# Substitutions in a nanobody directed at a thioredoxin domain-containing protein

The target was a thioredoxin domain-containing protein from Euteleostomi: MVGVKVIGNDSEFQPELTSAGSRLAVVKFTMAGCRPCVRISPAFNMLSNKYPHVVFLEVDVHVCQATAAANNISATPTFLFFRNKVRIDQYQGADASGLEEKIKQHFKKNYYCFHCLTLILLTKLT

Starting nanobody (both chains numbered sequentially, without an antibody scheme): QVQLVESGGGLVQAGGSLRLSCAASESLSDDSAMGWFRQAPGPEREFVATIFLFNDATYYRNSVKGRFTISRDNAKNTVYLQMNNMKPEDTAVYYCAASRSSSGYRAENYDYWGQGTQVTVSS

Computed backbone of the complex, before any changes:
Amino acid sequence: MVGVKVIGNDSEFQPELTSAGSRLAVVKFTMAGCRPCVRISPAFNMLSNKYPHVVFLEVDVHVCQATAAANNISATPTFLFFRNKVRIDQYQGADASGLEEKIKQHFKKNYYCFHCLTLILLTKLT
Amino acid sequence: QVQLVESGGGLVQAGGSLRLSCAASESLSDDSAMGWFRQAPGPEREFVATIFLFNDATYYRNSVKGRFTISRDNAKNTVYLQMNNMKPEDTAVYYCAASRSSSGYRAENYDYWGQGTQVTVSS
């Protein structure tokens, strides 16, 4: 059971990325008065339940101004994808299908990356 | 062209209250934001408060939270800034601003600006 974790201030963002570790983290940058942000919110919550092994975070650009600036957020909603605290992709839009496709893409890449690393290590041992 | 007209500025004693009004010459779409910025002598205009017409969500500069309240009257295309417990550092020219799209704290995202109204807080 997981849900969307709301980041309450700028000091909370990096610890949550650290806690996510090697799991895919999907971070929604949002603003309360943003109509497309409000529209996609139910789907984002649904995706957090559908992919319980993916970490879903929400950052309000007004509440977390330094975090938004450091990540070069110029529009909302913007979804950033992290793994091992490294930004690996982004999705800028309010289409739930497009967002889920990005999640699937990086979920499969995570699986393949783990297998590739394991195969490389096994090859070196043999 | 949307024109914004501020009123309600003036001189107030520290600890006092003022209410600013900003009337828009025509209705803005509900995708718009309206807000207040201020400029003291010196650097750039600083964000004070904004209200989003879509859902009346509000944001405030931290230094005015709990003292200032932004609100609007949809029927009159008017936005208000109620300023309570005023301090000398609140002294500035206050500008009403409006954006055609949802916008927040950044002045560069606002398309229309009023002429400004002086607010002076004496100690």
């Amino acid at each position: 059971m997981v849900g969307v974790k709301v980041i309450g201030n700028d000091s909370e963002f990096q610890p949550e990325l650290t806690s996510a570790g090697s799991r895919l983290a999907v971070v929604k940058f949002t603003m309360a008065g943003c109509r497309p942000c409000v529209r996609i919110s139910p789907a984002f919550n649904m995706l957090s339940n559908k992919y319980p092994h993916v970490v879903f975070l929400e950052v309000d650009v007004h509440v977390c101004q330094a975090t938004a600036a450091a990540n070069n957020i110029s529009a909302t909603p913007t979804f950033l994808f992290f793994r091992n605290k490294v930004r690996i992709d982004q999705y800028q839009g309010a289409d739930a299908s497009g967002l889920e496709e990005k999640i699937k893409q990086h979920f499969k890449k995570n699986y393949y990356c783990f297998h590739c690393l394991t195969l490389i290590l096994l090859t070196k041992l043999t | 062209q949307v024109q914004l007209v501020e009123s309600g500025g003036g001189l107030v004693q520290a600890g006092g209250s003022l209410r600013l009004s900003c009337a828009a010459s025509e209705s803005l779409s509900d995708d718009s934001a309206m807000g207040w910025f201020r400029q003291a002598p010196g650097p750039e205009r600083e964000f004070v408060a904004t209200i989003f017409l879509f859902n009346d969500a509000t944001y405030y500069r931290n230094s005015v939270k709990g003292r200032f309240t932004i609100s609007r009257d949809n029927a009159k295309n008017t936005v208000y800034l109620q300023m309570n417990n005023m301090k000398p550092e609140d002294t500035a020219v206050y500008y009403c601003a409006a954006s055609r799209s949802s916008s927040g704290y950044r002045a560069e995202n606002y398309d229309y600006w009023g002429q400004g109204t002086q607010v002076t807080v004496s100690s």

All structures and effects described here were predicted computationally and have not been verified by experiment.

Mutant 1. With Phe52Tyr in CDR2 and Gly104Lys in CDR3, predicted affinity went up relative to the starting nanobody. Tyr52 kept the ring against target Met31 and Gly33 and added a hydrogen bond to target His62, while Lys104 only grazed target Ser74 and Ala75. Binder Ser103 gained a main-chain hydrogen bond with target Thr76, and binder Tyr105 exchanged its bond to target His62 and its contact with Gln65 for packing against Met31 and Val61. Either substitution could have driven the gain, and this mutant became the baseline.

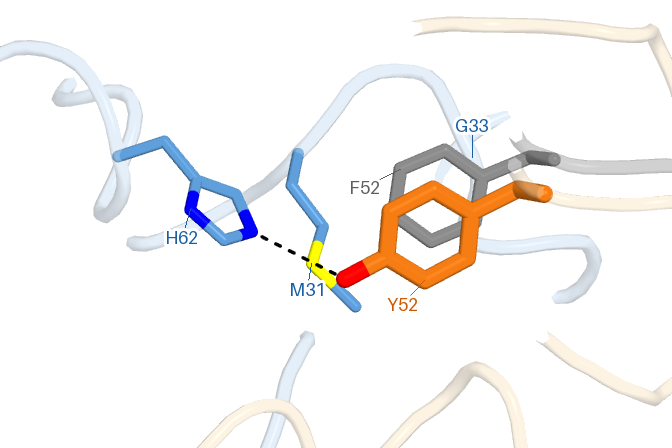
Phe52Tyr, with the old side chain in gray, the new one in orange and target Met31, Gly33 and His62 in blue. The close-ups each come from a single predicted structure, whose polar contacts are dashed; the description keeps to bonds found in a majority of the models.

Mutant 2. The predicted affinity conferred by Asn55Tyr and Tyr59Ser in CDR2 fell far short of the baseline's. Both original residues had hydrogen-bonded to the backbone of target Ala32. Tyr59 had also lain against target Met31, Asp60 and His62 and bonded to Asp60, a span that serine was probably too short to cover. No reliable binding mode emerged, and the pair was discarded.

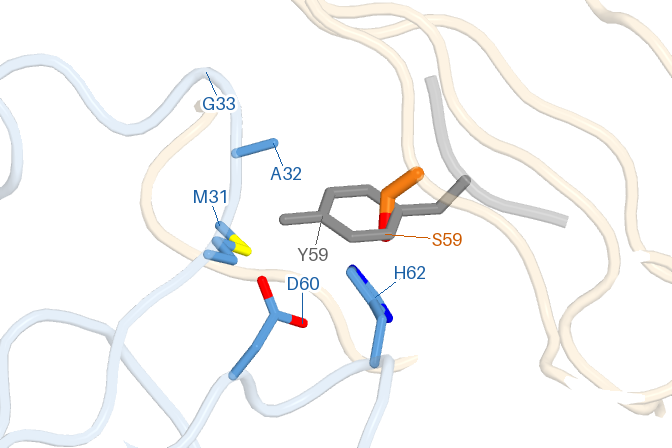
Tyr59Ser beside target Met31, Ala32, Asp60 and His62.

Mutant 3. Following Tyr52His, Tyr59Glu, Ser102Tyr and Tyr105Leu, the nanobody was predicted to bind far more weakly, and the baseline stood. The mutant could not be placed on the target with confidence. The set removed tyrosines that had surrounded target Met31 and introduced a carboxylate near target Asp60, so lost packing and charge repulsion were both plausible causes.

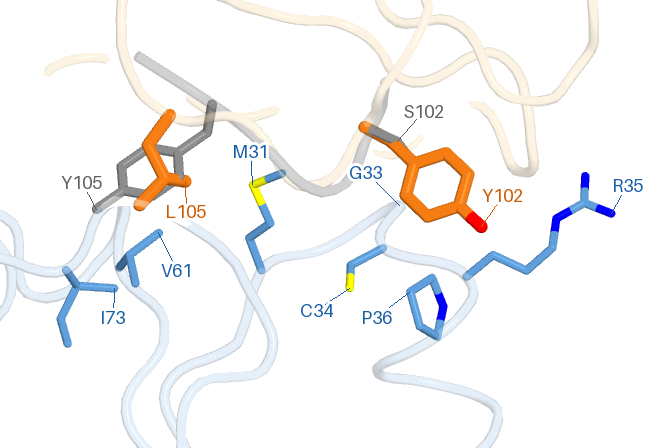
Tyr105Leu and Ser102Tyr with target Met31, Gly33, Val61 and Ile73.

Mutant 4. Upon substitution with Tyr52Asn and Ser102Gly, the modelled complex became much less favorable, and neither was kept. In the baseline, Tyr52 had covered target Met31 and Gly33, and Ser102 had bonded to the Gly33 backbone. Loss of the large ring may have left this patch poorly filled, although the mutant's pose was too uncertain to show it.

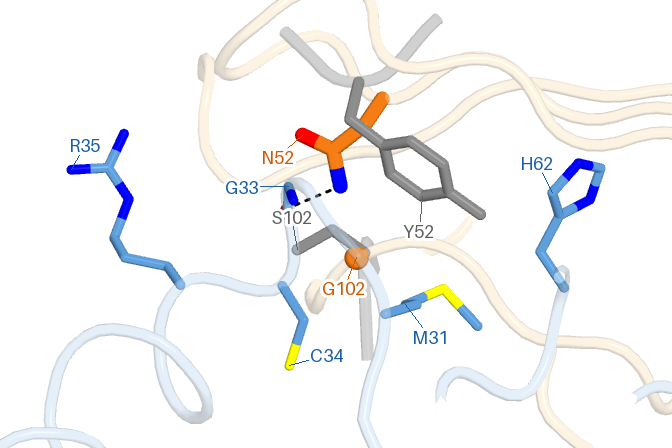
Tyr52Asn and Ser102Gly near target Met31, Gly33 and His62.

Mutant 5. Introducing Phe54Met, Tyr59His, Ser102Ala and Arg106Phe gave much looser predicted binding, and the set was dropped. Phe54 had rested on target Arg35 and Val38, and Tyr59 had linked target Ala32 and Asp60. Flexible methionine and shorter histidine may have been poor replacements, but no dependable structure was obtained and the individual effects could not be separated.

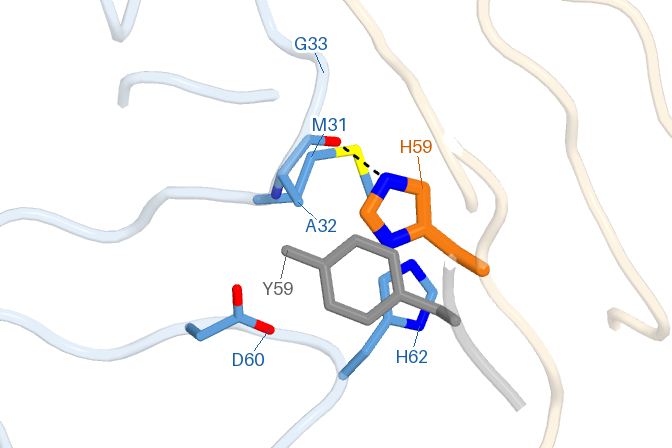
Tyr59His with target Met31, Ala32, Asp60 and His62.

Mutant 6. Asp31Gln in CDR1 and Ser103Thr in CDR3 roughly maintained the predicted affinity. Gln31 gave up the salt bridge to target Arg35. Thr103 retained the main-chain pairing with target Thr76 and traded a further bond to that backbone for packing on target Pro36. The losses and gain may have cancelled, or each may have been small. The baseline was unchanged.

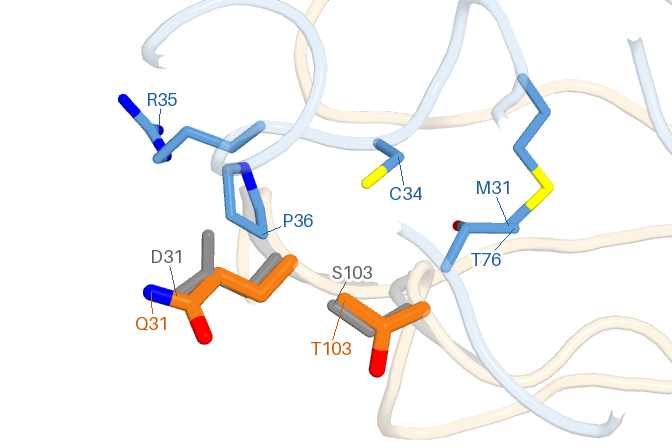
Ser103Thr and Asp31Gln beside target Arg35, Pro36 and Thr76.

Mutant 7. With Asp30Glu and Tyr52Phe, predicted affinity went down. The longer Glu30 packed against target Arg35 and formed a salt bridge where aspartate had scarcely reached. However, Phe52 lacked the hydrogen bond to target His62, and binder Tyr105 also lost its packing there. Reduced contact with His62 may have outweighed the new ion pair in this background, and the mutant was not adopted.

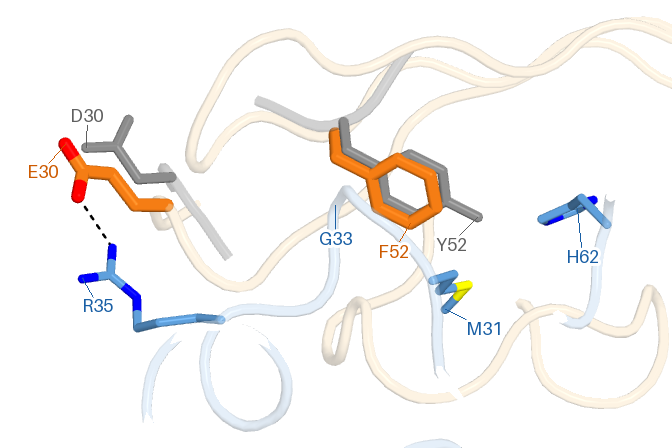
Tyr52Phe and Asp30Glu with target Met31, Gly33, Arg35 and His62.

Mutant 8. The computed affinity conferred by Ser103Pro and Tyr105Leu trailed the baseline's by a wide margin, and both were rejected. Pro103, which has no amide hydrogen to donate, touched target Met31 but lost the backbone pairing with Thr76. Leu105 kept only target Val61 from the tyrosine's broad footprint. Binder Tyr59 also left target Met31, and binder Ser102 lost its bond to target Gly33, suggesting a wider loosening of the interface.

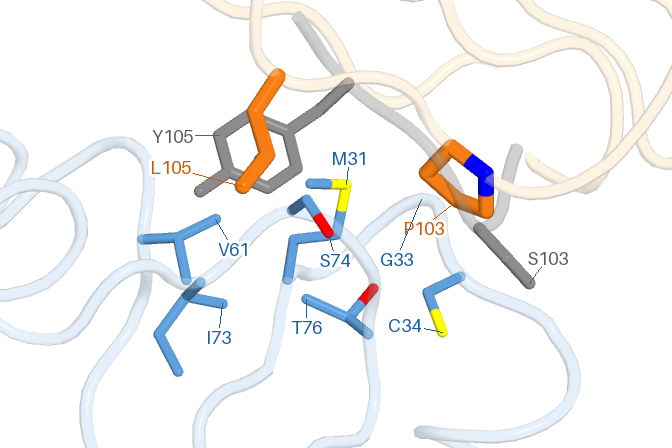
Tyr105Leu and Ser103Pro near target Met31, Val61, Ile73 and Thr76.

Mutant 9. Following Asp31Ala and Arg106Tyr, the nanobody was expected to bind much more weakly. No credible pose was found, and the baseline was retained. Alanine could not form the salt bridge to target Arg35, but mutant 6 had lost that bridge without a net penalty, and Arg106 had only brushed target Ile73 and Ser74. The contacts did not explain so large a drop.

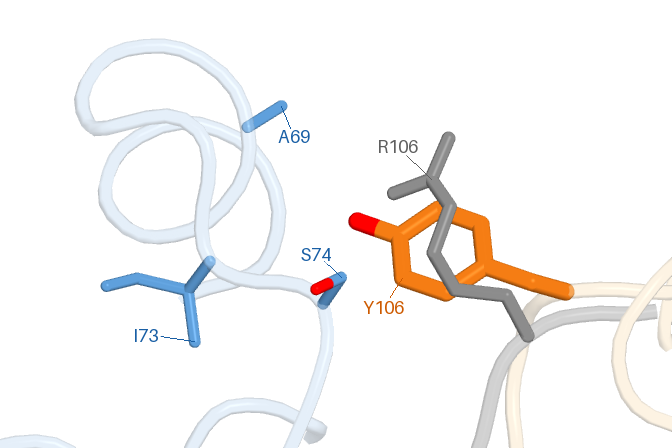
Arg106Tyr laid onto the baseline pose, with target Ala69, Ile73 and Ser74.

Mutant 10. With Tyr59Asn and Asn109Phe, the complex was predicted to form far less readily, and the pair was set aside. Asn109 had made only marginal contact with target Ser74, whereas Tyr59 had bonded to target Ala32 and Asp60. Shortening residue 59 seemed the likelier cause, though without a trustworthy pose an effect of the bulky Phe109 could not be excluded.

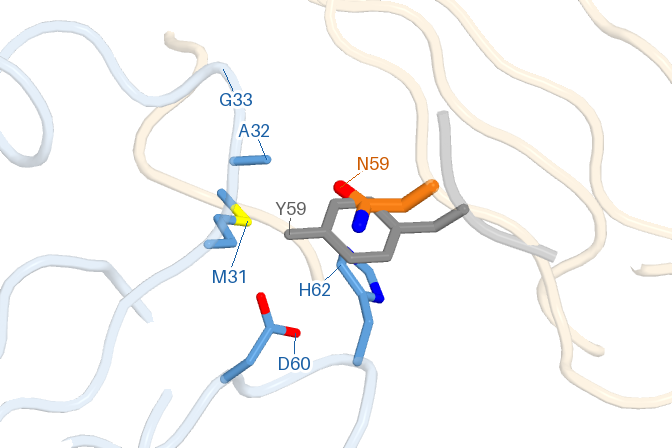
Tyr59Asn beside target Met31, Ala32, Asp60 and His62.

Mutant 11. When Asp31Glu, Tyr59Gln, Tyr105Ser and Arg106Phe were introduced, modelled binding was far looser, and none was retained. Tyr59 and Tyr105 had both contacted target Met31 and His62, with Tyr105 also covering Val61. Smaller polar side chains probably could not bury this surface, although the mutant's orientation on the target remained unresolved.

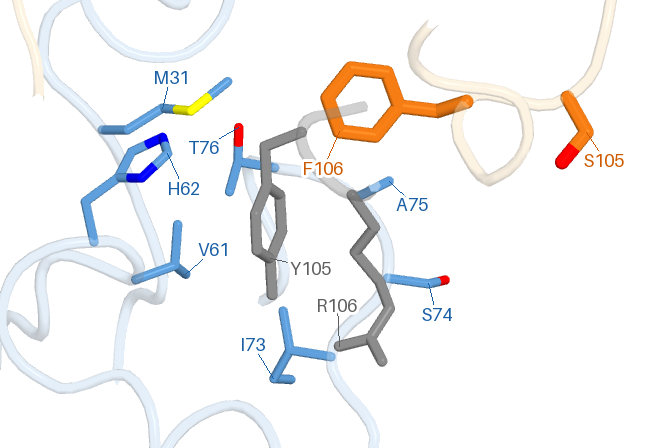
Tyr105Ser and Arg106Phe superimposed on the baseline pose, with target Met31, Val61, His62, Ile73 and Ser74.

Mutant 12. Asp30Glu, Ser102Gly, Ser103Thr and Arg106Lys together improved the predicted affinity. Glu30 formed a salt bridge with target Arg35, and Thr103, with its extra methyl group, packed against target Pro36 while staying paired with the Thr76 backbone. Gly102 gave up the bond to target Gly33, which thus appeared dispensable, and Lys106 remained peripheral. The added ion pair and packing may have contributed jointly. All four substitutions entered the baseline.

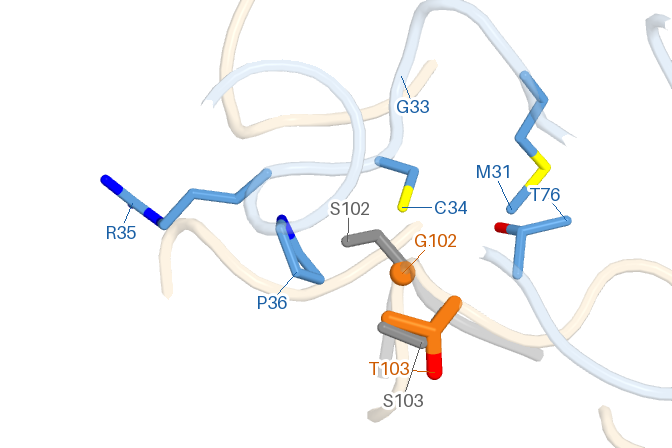
Ser103Thr and Ser102Gly with target Gly33, Cys34, Pro36 and Thr76.

Mutant 13. With Asn55Arg, Ala57Leu, Tyr105Asp and Lys106Arg, predicted affinity was sharply down, and the baseline held. Asn55 and Ala57 had both contacted target Ala32, where much longer side chains may not have fitted. Asp105 put a charge in place of a ring that had covered the nonpolar target residues Met31 and Val61. Both explanations remained tentative because no well-defined complex resulted.

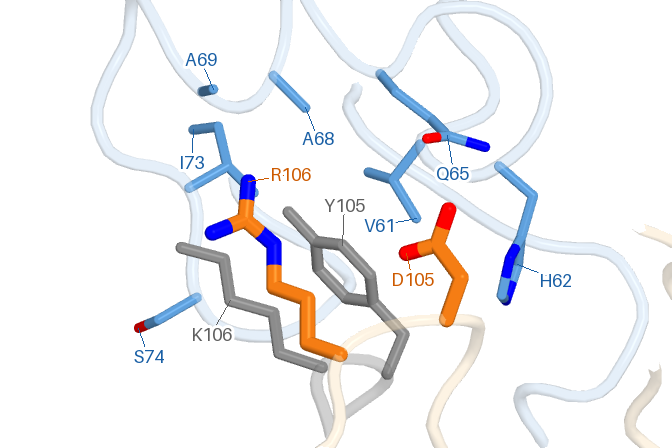
Tyr105Asp and Lys106Arg laid onto the baseline pose, with target Val61, His62, Ile73 and Ser74.

Mutant 14. The predicted affinity conferred by Tyr52Phe, Ala57Val and Ser99Asp exceeded that of the baseline, and all three were carried forward. Phe52 lost the bond to target His62 but extended its packing to Cys34, Val57 reached target Gly33 as well as Ala32, and Asp99 made no persistent contact. Binder framework residue Phe47 now lay against target His62. Binder Tyr105 exchanged its contacts with target Met31 and Ile73 for packing on Ala68 and a main-chain bond with Ser74. The contrast with mutant 7 suggested that the value of the hydroxyl at position 52 depended on the surrounding packing.

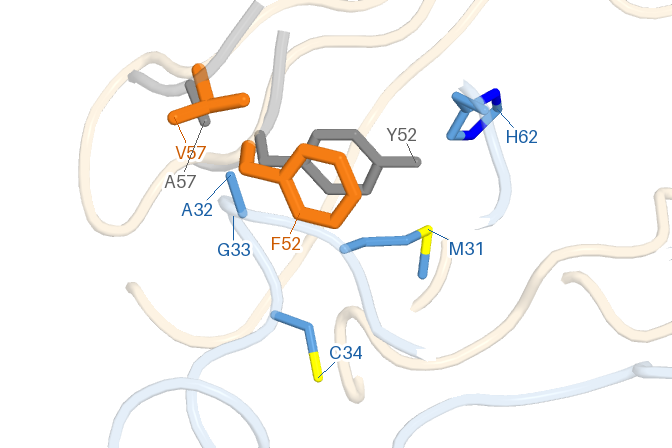
Tyr52Phe and Ala57Val beside target Met31, Ala32, Gly33, Cys34 and His62.

Mutant 15. Following Tyr59Leu and Lys106His, the nanobody bound far more weakly in the model, and neither was adopted. Leu59 still touched target Met31 and His62 but lost the hydrogen bonds to Ala32 and Asp60. His106 gained a bond to the backbone of target Ile73, and binder Thr103 gained packing on target Thr76, without making up the deficit. Nonpolar contact alone therefore appeared insufficient at position 59.

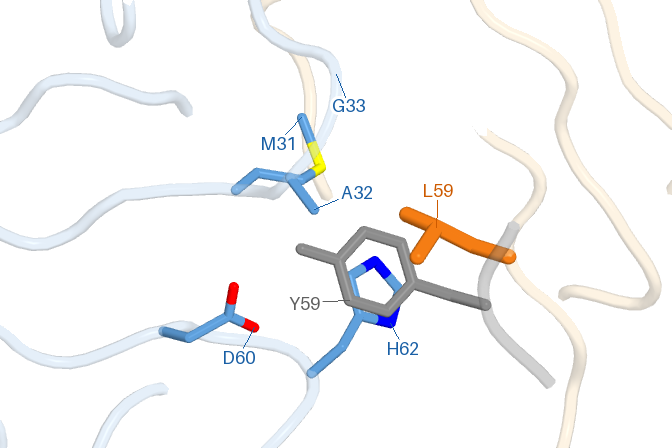
Tyr59Leu with target Met31, Ala32, Asp60 and His62.

Mutant 16. Upon introduction of Phe54Tyr, Ser101Tyr and Thr103Asp, the computed complex was much less favorable, and the baseline remained. Tyr54 kept target Arg35 but lost Val38, Asp103 kept the backbone pairing with target Thr76 but lost Pro36, and Tyr101 merely skimmed that proline. The more polar residues at 54 and 103 probably suited these nonpolar side chains of the target helix less well.

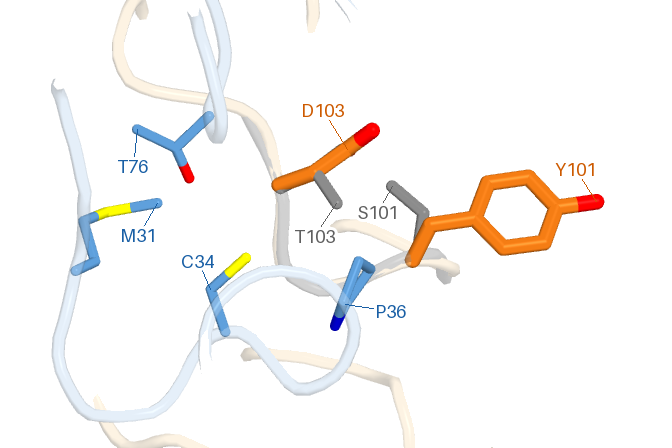
Thr103Asp and Ser101Tyr near target Met31, Cys34, Pro36 and Thr76.

Mutant 17. Introducing Ser101Asp and Tyr105Phe gave tighter predicted binding, and both joined the baseline. Tyr105 had contacted target Val61, His62 and Ala68 and paired with the Ser74 backbone, whereas Phe105 settled among Met31, Val61, Ile73, Ser74 and Ala75. Binder Thr103 and Lys104 gained packing on target Thr76 and Ala75, respectively, while binder Lys106 left target Ser74. The ring may have fitted this largely nonpolar site better without its hydroxyl. Asp101, like the serine before it, made no lasting contact, but an indirect contribution was possible.

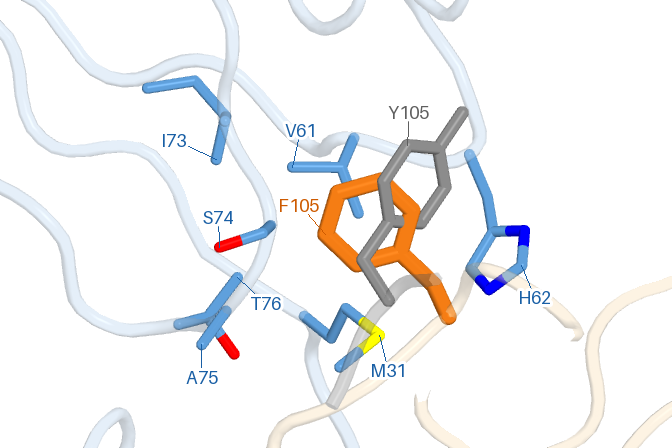
Tyr105Phe among target Met31, Val61, Ile73, Ser74 and Ala75.

Mutant 18. Asp31Asn, Phe54Leu and Thr103Gly greatly worsened the predicted affinity and were discarded. Asn31 reduced the salt bridge with target Arg35 to a hydrogen bond, and Leu54 no longer reached target Val38. Gly103 stayed hydrogen-bonded to target Thr76 but lost the packing there and on Pro36, and binder Lys104 lost target Ala75. Thinner side-chain packing probably accounted for much of the decline.

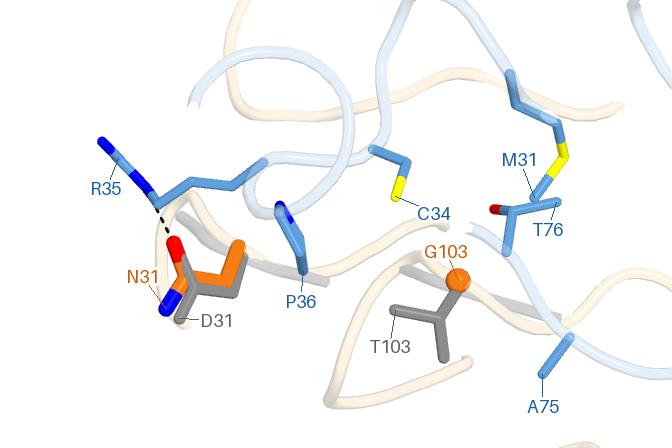
Thr103Gly and Asp31Asn with target Arg35, Pro36, Ala75 and Thr76.

The best design overall was mutant 17, predicted to bind far better than the starting nanobody: QVQLVESGGGLVQAGGSLRLSCAASESLSEDSAMGWFRQAPGPEREFVATIFLFNDVTYYRNSVKGRFTISRDNAKNTVYLQMNNMKPEDTAVYYCAADRDGTKFKAENYDYWGQGTQVTVSS

It carried Asp30Glu, Ala57Val, Ser99Asp, Ser101Asp, Ser102Gly, Ser103Thr, Gly104Lys, Tyr105Phe and Arg106Lys, with position 52 restored to phenylalanine. Its interface was modelled with confidence.

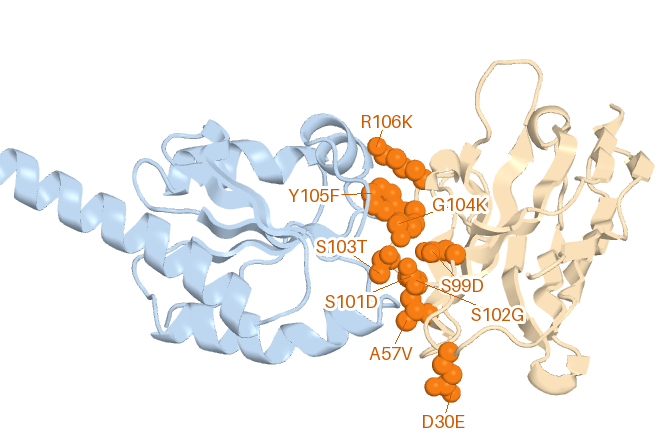
The whole final complex, with the target in pale blue, the binder in pale orange and side chains that differ from the start as orange spheres.

Taken together, the predictions favored aromatic binder residues around target Met31: phenylalanine or tyrosine at 52, tyrosine at 59 to bond with target Ala32 and Asp60, and phenylalanine at 105 against target Val61 and Ile73. Along the target helix, they favored binder Phe54 on Arg35 and Val38, and binder Thr103, which combined packing on Pro36 with backbone pairing to the target loop residue Thr76. Compact binder residues Asn55 and Val57 suited target Ala32, with binder Phe47 and Lys104 adding packing on target His62 and Ala75. An acidic CDR1 complemented target Arg35, although only the Asp31 salt bridge featured in the final interface, and even that had once been lost without net cost.

Because substitutions were always made in groups, the evidence against any single one was indirect. The predictions most consistently disfavored replacing binder Tyr59 or removing the ring at 105. They also argued against histidine or asparagine at 52, replacement of Phe54, bulky residues at 55, proline, aspartate or glycine at 103, and aromatic residues at 106.